# Fitting a nanobody to an acidic face of a GNAT family acetyltransferase

A surface crowded with glutamates is difficult to bind, because a carboxylate that loses its water needs a hydrogen-bond donor or a positive charge in return. The site on this target, a GNAT family acetyltransferase from Eubacteriales, combined a glutamate-rich helix with a neighbouring strand and a few aromatic side chains. Nothing was measured in the laboratory: all structures and effects on binding were computed.

Target sequence: MVEFSGLVKINFFKKEKFTGSCGGMCFKVESKDENSVLLATIWPGPYSSDHTPDEKKQYAEFAFSPEGLEEIQEWLEEQYQAQSALWKPVRIG

Starting nanobody (VHH): QVQLVETGGGLVQPGGSLRLSCTASGFEFSINNMTWYRQAPGKQRELVAVIGAMRGRANYTDSVRGRFTISRDNTKNMVYLQMNSLKPEDTAVYYCNVNAYYSWGQGTQVTVSS

This is the structural model for those sequences.
């Protein structure tokens, strides 16, 4: 899993979003509610959030703080491992 | 049907403590982060605390860090908020939810007043 919390700081999210993926799990981190909340979204790839049906998306909210950003990193790792079947390609045949 | 029911609010003096409870049903509780929010009169609802599903890690807004403790019991589908060292600024209706995803419950009123 890419450790994005060491790549960007909390102030980045006042203006920007961070998107990434790991092994078929796509994710986005963005600010919400006038920079009071960090919102993390995950979904199975390969499409962007905008081209992925809402029912495939899962969300978690965190405090807008350096600690909240670190917790998002931990949450992404947890979801990647706990729901690994969702992130792997379906094999047919 | 998703249901979120908050209890445990009340009137307490500054410096006092309360423990809020949230009973959750109608969704997969054990894999979802759970969040407490609050809304004071005339203000927008704000995030207070989040607890993770898998490792149970907690995350707090700055104004409550060190005073409030969020916890969960996945066997009972319950989330708790232990509120210590309460201040008048903590007066609000408290709600639980999954990232504001579902319809809000009635909440539970917490009033901190001398």
């Amino acid at each position: 899993m890419v450790e994005f919390s060491g790549l960007v700081k909390i102030n980045f999210f006042k203006k920007e979003k961070f998107t990434g993926s790991c092994g078929g799990m796509c994710f986005k981190v963005e600010s919400k509610d006038e920079n009071s909340v960090l919102l993390a979204t995950i979904w199975p790839g390969p499409y962007s959030s905008d081209h992925t049906p809402d029912e495939k998306k899962q969300y978690a909210e965190f405090a807008f703080s350096p600690e909240g950003l670190e917790e998002i990193q931990e949450w992404l790792e947890e979801q990647y491992q706990a729901q690994s079947a969702l992130w792997k390609p379906v094999r047919i045949g | 049907q998703v249901q979120l029911v908050e209890t445990g609010g009340g009137l307490v003096q500054p410096g006092g403590s309360l423990r809020l409870s949230c009973t959750a049903s109608g969704f997969e509780f054990s894999i979802n982060n759970m969040t407490w929010y609050r809304q004071a009169p005339g203000k927008q609802r704000e995030l207070v605390a989040v607890i993770g599903a898998m490792r149970g890690r907690a995350n707090y807004t700055d104004s409550v860090r060190g005073r409030f403790t969020i916890s969960r019991d996945n066997t009972k589908n319950m989330v708790y908020l232990q509120m210590n060292s309460l201040k008048p600024e903590d007066t609000a209706v408290y709600y639980c939810n999954v990232n504001a995803y579902y319809s809000w419950g009635q909440g539970t009123q917490v009033t901190v007043s001398s």

Residues were numbered sequentially along each chain, without an antibody scheme. Initially, the binder's Tyr37, Leu47, Asn59 and Asn99 met the target strand from Ala60 to Ala63, while Met54, Arg55 and Arg57 of CDR2 faced the helix. Each design was made from the running best, at first the starting nanobody, and compared with it.

## The strand and the adjoining helix

The first design changed Val50 to Ala in CDR2 and Asn99 to Met in CDR3. The valine had grazed target Glu61 and Phe62, and the asparagine had rested on Ala60. The modelled interface deteriorated, and the binder could not be placed reliably. Either reduced packing or the loss of a polar group beside the strand could have been responsible.

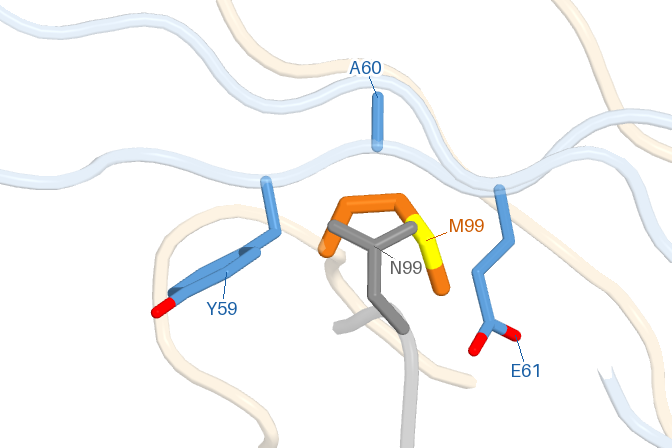
Asn99 to Met, with the old side chain gray, the new one orange, and target Tyr59, Ala60 and Glu61 blue. Each close-up shows one of several predicted models, with close polar atoms joined by dashes; the text counts only contacts that most of the models share.

Arg55 to Ala was paired with Asn99 to Asp, replacing residues that had respectively formed a salt bridge with target Glu74 and touched Ala60. The pair was predicted to weaken binding and yielded no dependable pose. Both edits made the binder more negative, probably a liability against this acidic surface.

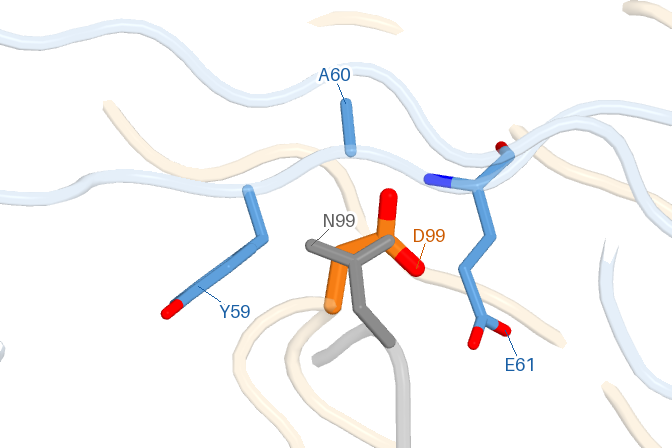
Asn99 to Asp near target Tyr59, Ala60 and Glu61, overlaid on the earlier pose.

In CDR1, Asn33 to Ile replaced a residue in faint contact with target Phe62 and Trp75. The modelled interface deteriorated, leaving the new contacts uncertain. Although isoleucine is hydrophobic, its branch next to the backbone may have fitted poorly beside these rings.

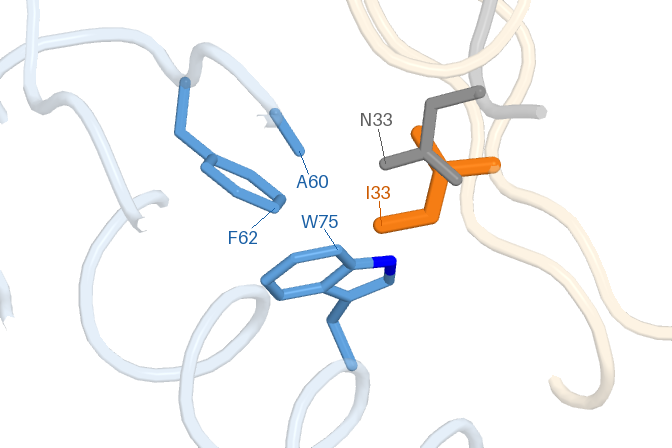
Asn33 to Ile beside target Ala60, Phe62 and Trp75.

Ala100 to Leu enlarged a CDR3 residue that had only brushed target Glu61. Predicted binding was essentially unchanged. The leucine lay against target Gln58, and binder Asn33 gained packing on Trp75, but these contacts brought no evident benefit, and Ala100 was retained.

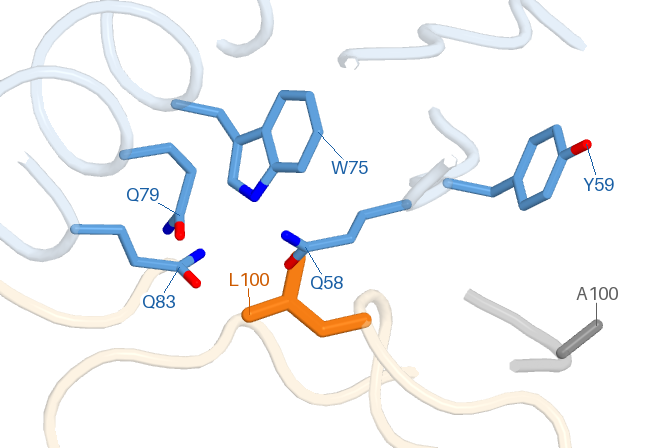
Ala100 to Leu near target Gln58, Tyr59 and Trp75, with the old binder overlaid on the new pose.

Asn59 to Met removed a CDR2 amide that had hydrogen-bonded to the backbone of target Ala63. The edit was predicted to weaken binding. No trustworthy pose emerged, plausibly because the longer, nonpolar side chain could not replace that bond.

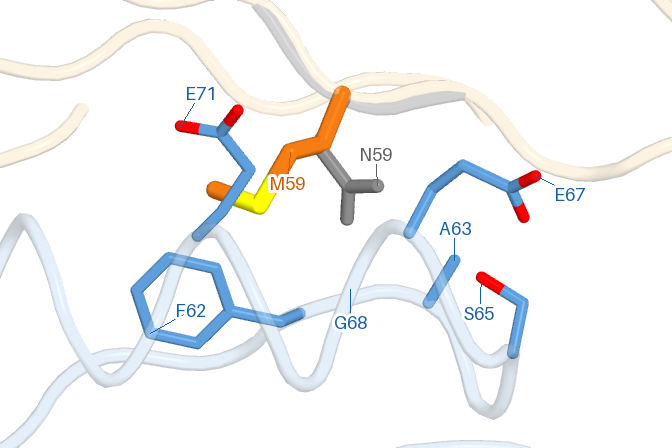
Asn59 to Met near target Ala63, Glu67 and Glu71, overlaid on the earlier pose.

The next design changed Arg57 to Ile, where the arginine had lain against target Glu71 and Glu74 and formed a salt bridge with the latter. The modelled interface deteriorated, and the binder's position became uncertain. A long, positive side chain probably suited these glutamates better than a short hydrocarbon.

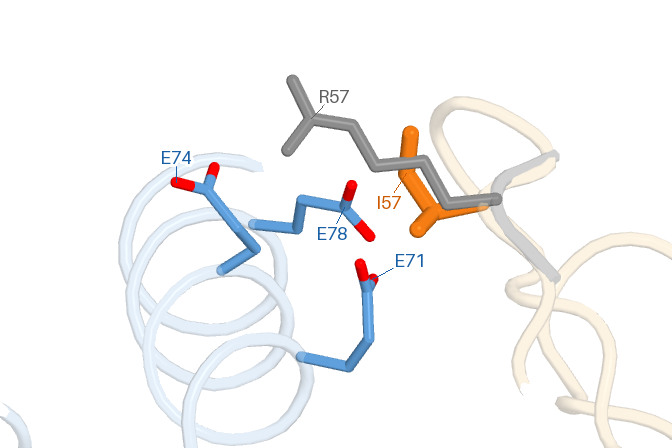
Arg57 to Ile near target Glu71, Glu74 and Glu78, overlaid on the earlier pose.

Arg55 to Asn and Asn59 to Leu together altered the salt-bridge partner of target Glu74 and the hydrogen-bond partner of Ala63. These edits were predicted to weaken binding, with no reliable arrangement of the chains. Losing either polar link could have explained the result.

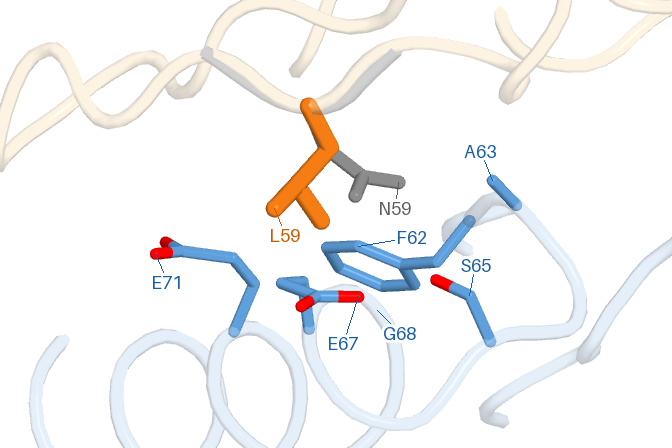
Asn59 to Leu near target Ala63, Glu67 and Glu71, overlaid on the earlier pose.

## CDR2 and the helix glutamates

Met54 to Gln was combined with Asn59 to Ser. The methionine had rested on target Glu78 and Ala82, while the asparagine had bonded to the Ala63 backbone. The modelled interface improved, and this design became the running best. Gln54 still touched Glu78, and Ser59 settled against target Glu67 and Glu71, with hydrogen bonds to Glu71 that included a backbone bond. Binder Val50 also gained packing on Glu71, and Arg57 on Glu70. A small hydroxyl side chain may have let CDR2 approach the helix, although the two edits were not separated.

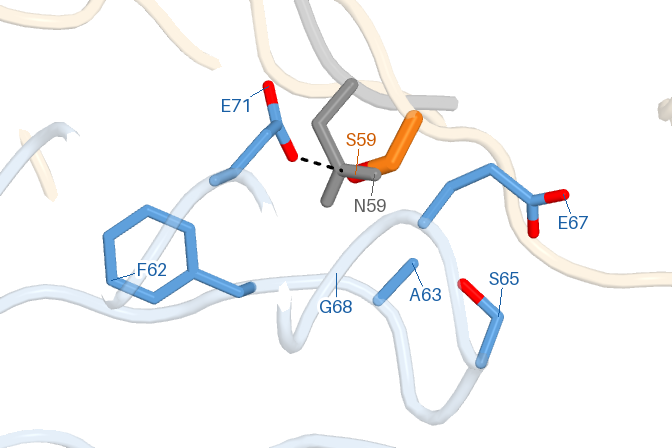
Asn59 to Ser beside target Ala63, Glu67 and Glu71.

Gly52 to Thr and Ala100 to Leu added bulk at positions that had scarcely reached target Glu71 and Glu61, respectively. The modelled interface deteriorated sharply, and no contacts could be assigned with confidence. Since the leucine had been neutral earlier, threonine may have fitted poorly in the loop as it then stood, but the combination could also have been at fault.

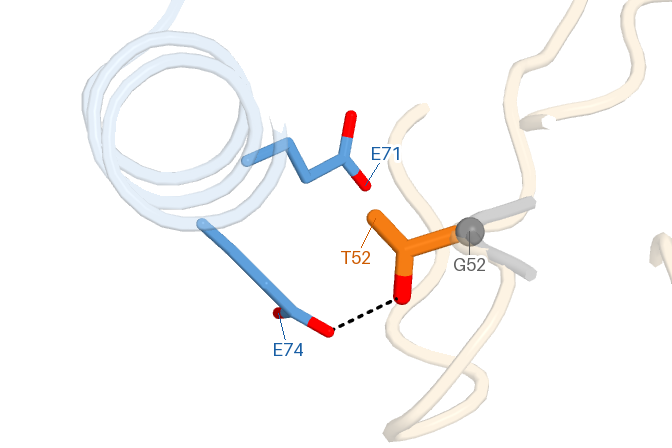
Gly52 to Thr beside target Glu71 and Glu74.

Another design combined Val50 to Pro with Gly52 to Thr. The valine had packed against target Phe62 and Glu71, and the glycine had just reached Glu71. This pair was predicted to strengthen binding greatly, and both edits were carried forward.

Pro50 kept the valine's contacts, while Thr52 nestled among target Glu71, Glu74 and Trp75 and hydrogen-bonded to Glu74. In CDR1, Ile31 gained a backbone hydrogen bond to target Gln79 and contact with Ala82, and Asn33 met Trp75. Binder Ser59 lost its packing on Glu71, and binder Arg65 lost a salt bridge with Glu67. Proline restricts the backbone and may have positioned the threonine to use both its hydroxyl and its methyl group, but it was never tested alone.

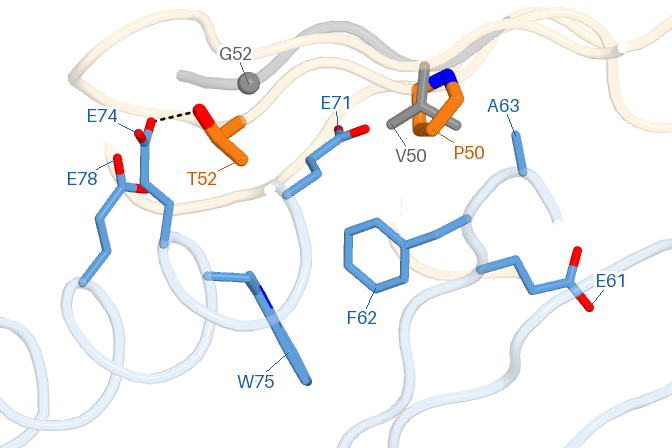
Val50 to Pro and Gly52 to Thr with target Phe62, Glu71, Glu74 and Trp75.

Pro50 to Tyr and Thr52 to Asp replaced the proline lying on target Phe62 and Glu71 and the threonine bonded to Glu74. The modelled interface deteriorated severely, with no credible pose. Tyrosine may have been too large, and aspartate would have placed a negative charge among glutamates.

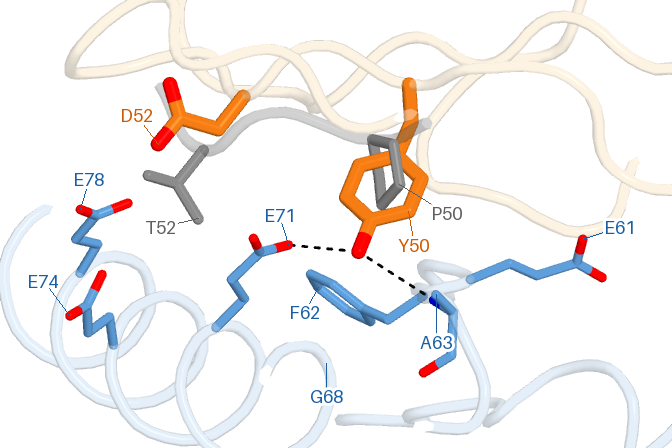
Pro50 to Tyr and Thr52 to Asp with target Phe62, Glu71 and Glu74.

Thr52 to Gln came with Arg57 to Pro. The threonine had contacted target Glu71, Glu74 and Trp75; the arginine had formed salt bridges with Glu70 and Glu74 and a backbone hydrogen bond to Glu74. Binding was predicted to weaken greatly, and the complex was left ill-defined. Proline offers neither a charge nor a backbone NH, and glutamine may have been too long for the threonine's niche.

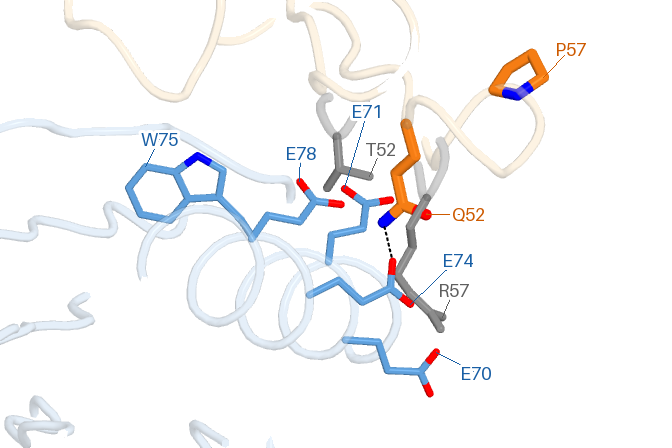
Thr52 to Gln and Arg57 to Pro with target Glu70, Glu71, Glu74 and Trp75.

## The tip of CDR2

Arg55 to Asn and Gly56 to Tyr changed neighbours in the loop. The arginine had lain on target Glu74 and made a backbone hydrogen bond to Glu78, while the glycine had skimmed Glu74. The modelled interface deteriorated markedly, and the binder found no settled position. Lost positive charge or strain from replacing a flexible glycine were both plausible causes.

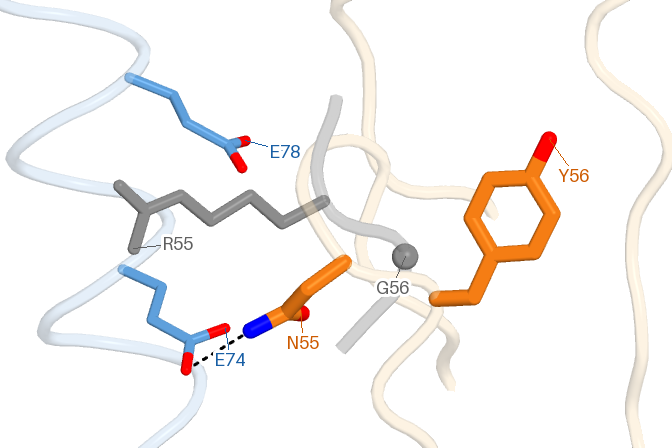
Arg55 to Asn and Gly56 to Tyr beside target Glu74 and Glu78.

Arg55 to Asn, at the same contact with target Glu74 and Glu78, was then paired with Ala58 to Lys, where the alanine had lightly touched Glu71. The edits were predicted to weaken binding substantially and gave no reliable pose. Net charge was preserved, suggesting that the placement of the charge, or room for the lysine, also mattered.

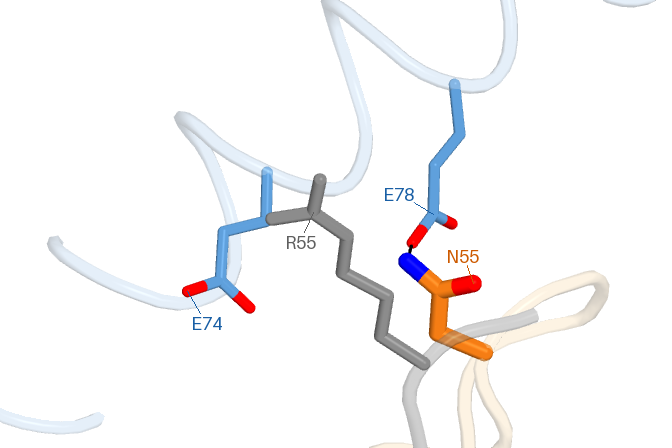
Arg55 to Asn beside target Glu74 and Glu78.

Gln54 to Arg accompanied Gly56 to Ser. The glutamine had met target Glu78 through packing and a backbone hydrogen bond, and the glycine had lain at the edge of Glu74. Despite the added positive charge, the modelled interface deteriorated sharply. No dependable contacts were available to explain this, though the loop may have needed glycine in order to turn.

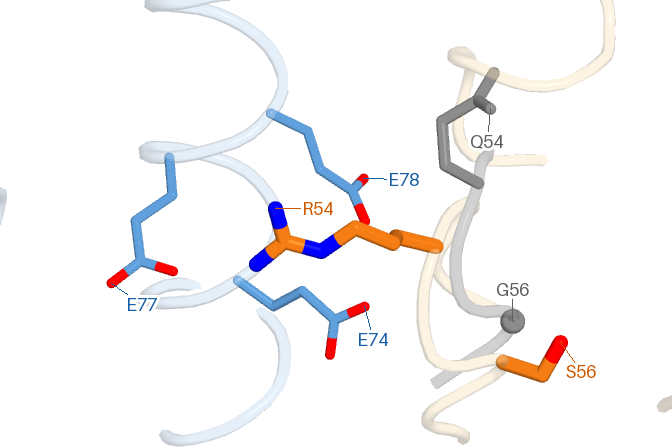
Gln54 to Arg and Gly56 to Ser near target Glu74, Glu77 and Glu78.

Thr52 to Gly and Gln54 to Met restored two starting residues, replacing the threonine on target Glu71, Glu74 and Trp75 and the glutamine on Glu78. The reversal was predicted to weaken binding greatly. Met54 preserved the Glu78 contacts, but Gly52 made no lasting contact. Binder Pro50 lost its packing on Glu71, and Ile51 and Ala53 lost backbone hydrogen bonds to Glu71 and Glu78, respectively. This pattern suggested that threonine helped seat the whole loop, although the edit was not isolated.

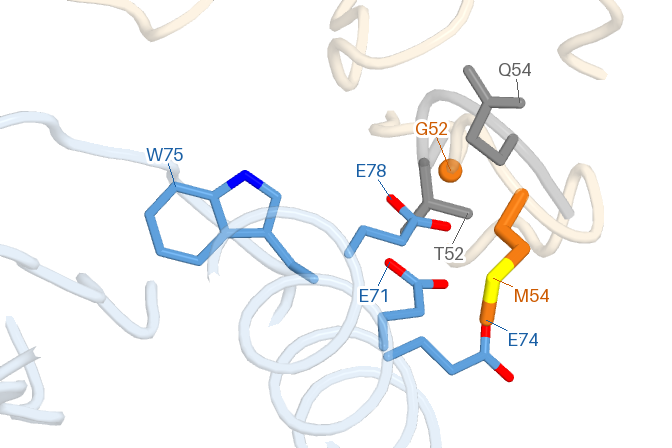
Thr52 to Gly and Gln54 to Met with target Glu71, Glu74, Trp75 and Glu78.

## CDR1 and the aromatic residues

Asn33 to Leu replaced an amide that now rested on target Trp75. The modelled interface improved greatly, and the design became the running best. Leu33 packed against both Phe62 and Trp75, although binder Arg55 and Arg57 lost their backbone hydrogen bonds to Glu78 and Glu74. Covering both rings with a nonpolar side chain probably outweighed those losses. The contrast with isoleucine could have reflected leucine's more distant branch point or the intervening CDR2 edits.

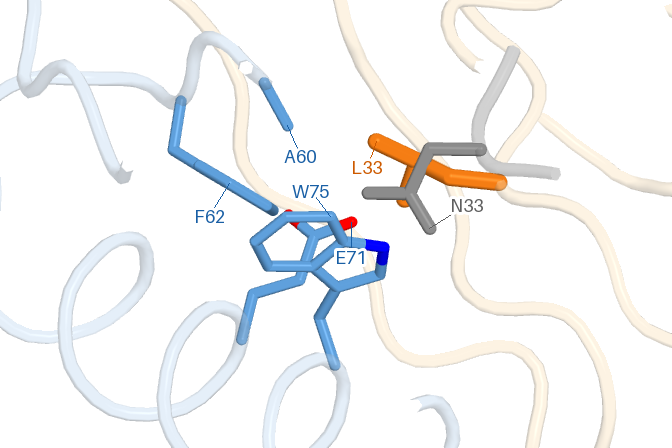
Asn33 to Leu with target Ala60, Phe62, Glu71 and Trp75.

## The whole interface

The best design overall carried Asn33 to Leu, Val50 to Pro, Gly52 to Thr, Met54 to Gln and Asn59 to Ser. Its interface was confidently modelled and far improved over the start.

Final sequence: QVQLVETGGGLVQPGGSLRLSCTASGFEFSINLMTWYRQAPGKQRELVAPITAQRGRASYTDSVRGRFTISRDNTKNMVYLQMNSLKPEDTAVYYCNVNAYYSWGQGTQVTVSS

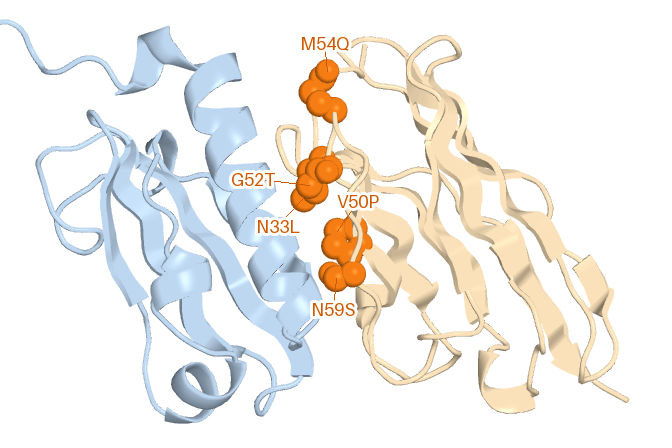
The final complex, with the target pale blue, the binder pale orange and side chains that differ from the start as orange spheres.

The predictions favored a binder that covered the aromatic rings and supplied partners for the surrounding glutamates. Leu33 provided nonpolar packing on target Phe62 and Trp75. Pro50 and Thr52, favored as a pair, fitted compactly against the helix, and the small polar Ser59 bonded to Glu71 and the Ala63 backbone. Arg55 and Arg57 placed long, positive side chains at Glu74, with Arg57 also reaching Glu70. Backbone hydrogen bonds from binder positions 31, 51, 53 and 54 lined the helix, while Tyr37, Leu47 and Asn99 held the strand.

The predictions disfavored designs that removed either arginine, added aspartate, placed a large nonpolar residue at position 59, or replaced Gly56 or Asn99, though most of that evidence came from paired edits. Above all, they favored side chains that suited their neighbours in the binder as well as the target: the same threonine appeared in both a large predicted loss and a large predicted gain.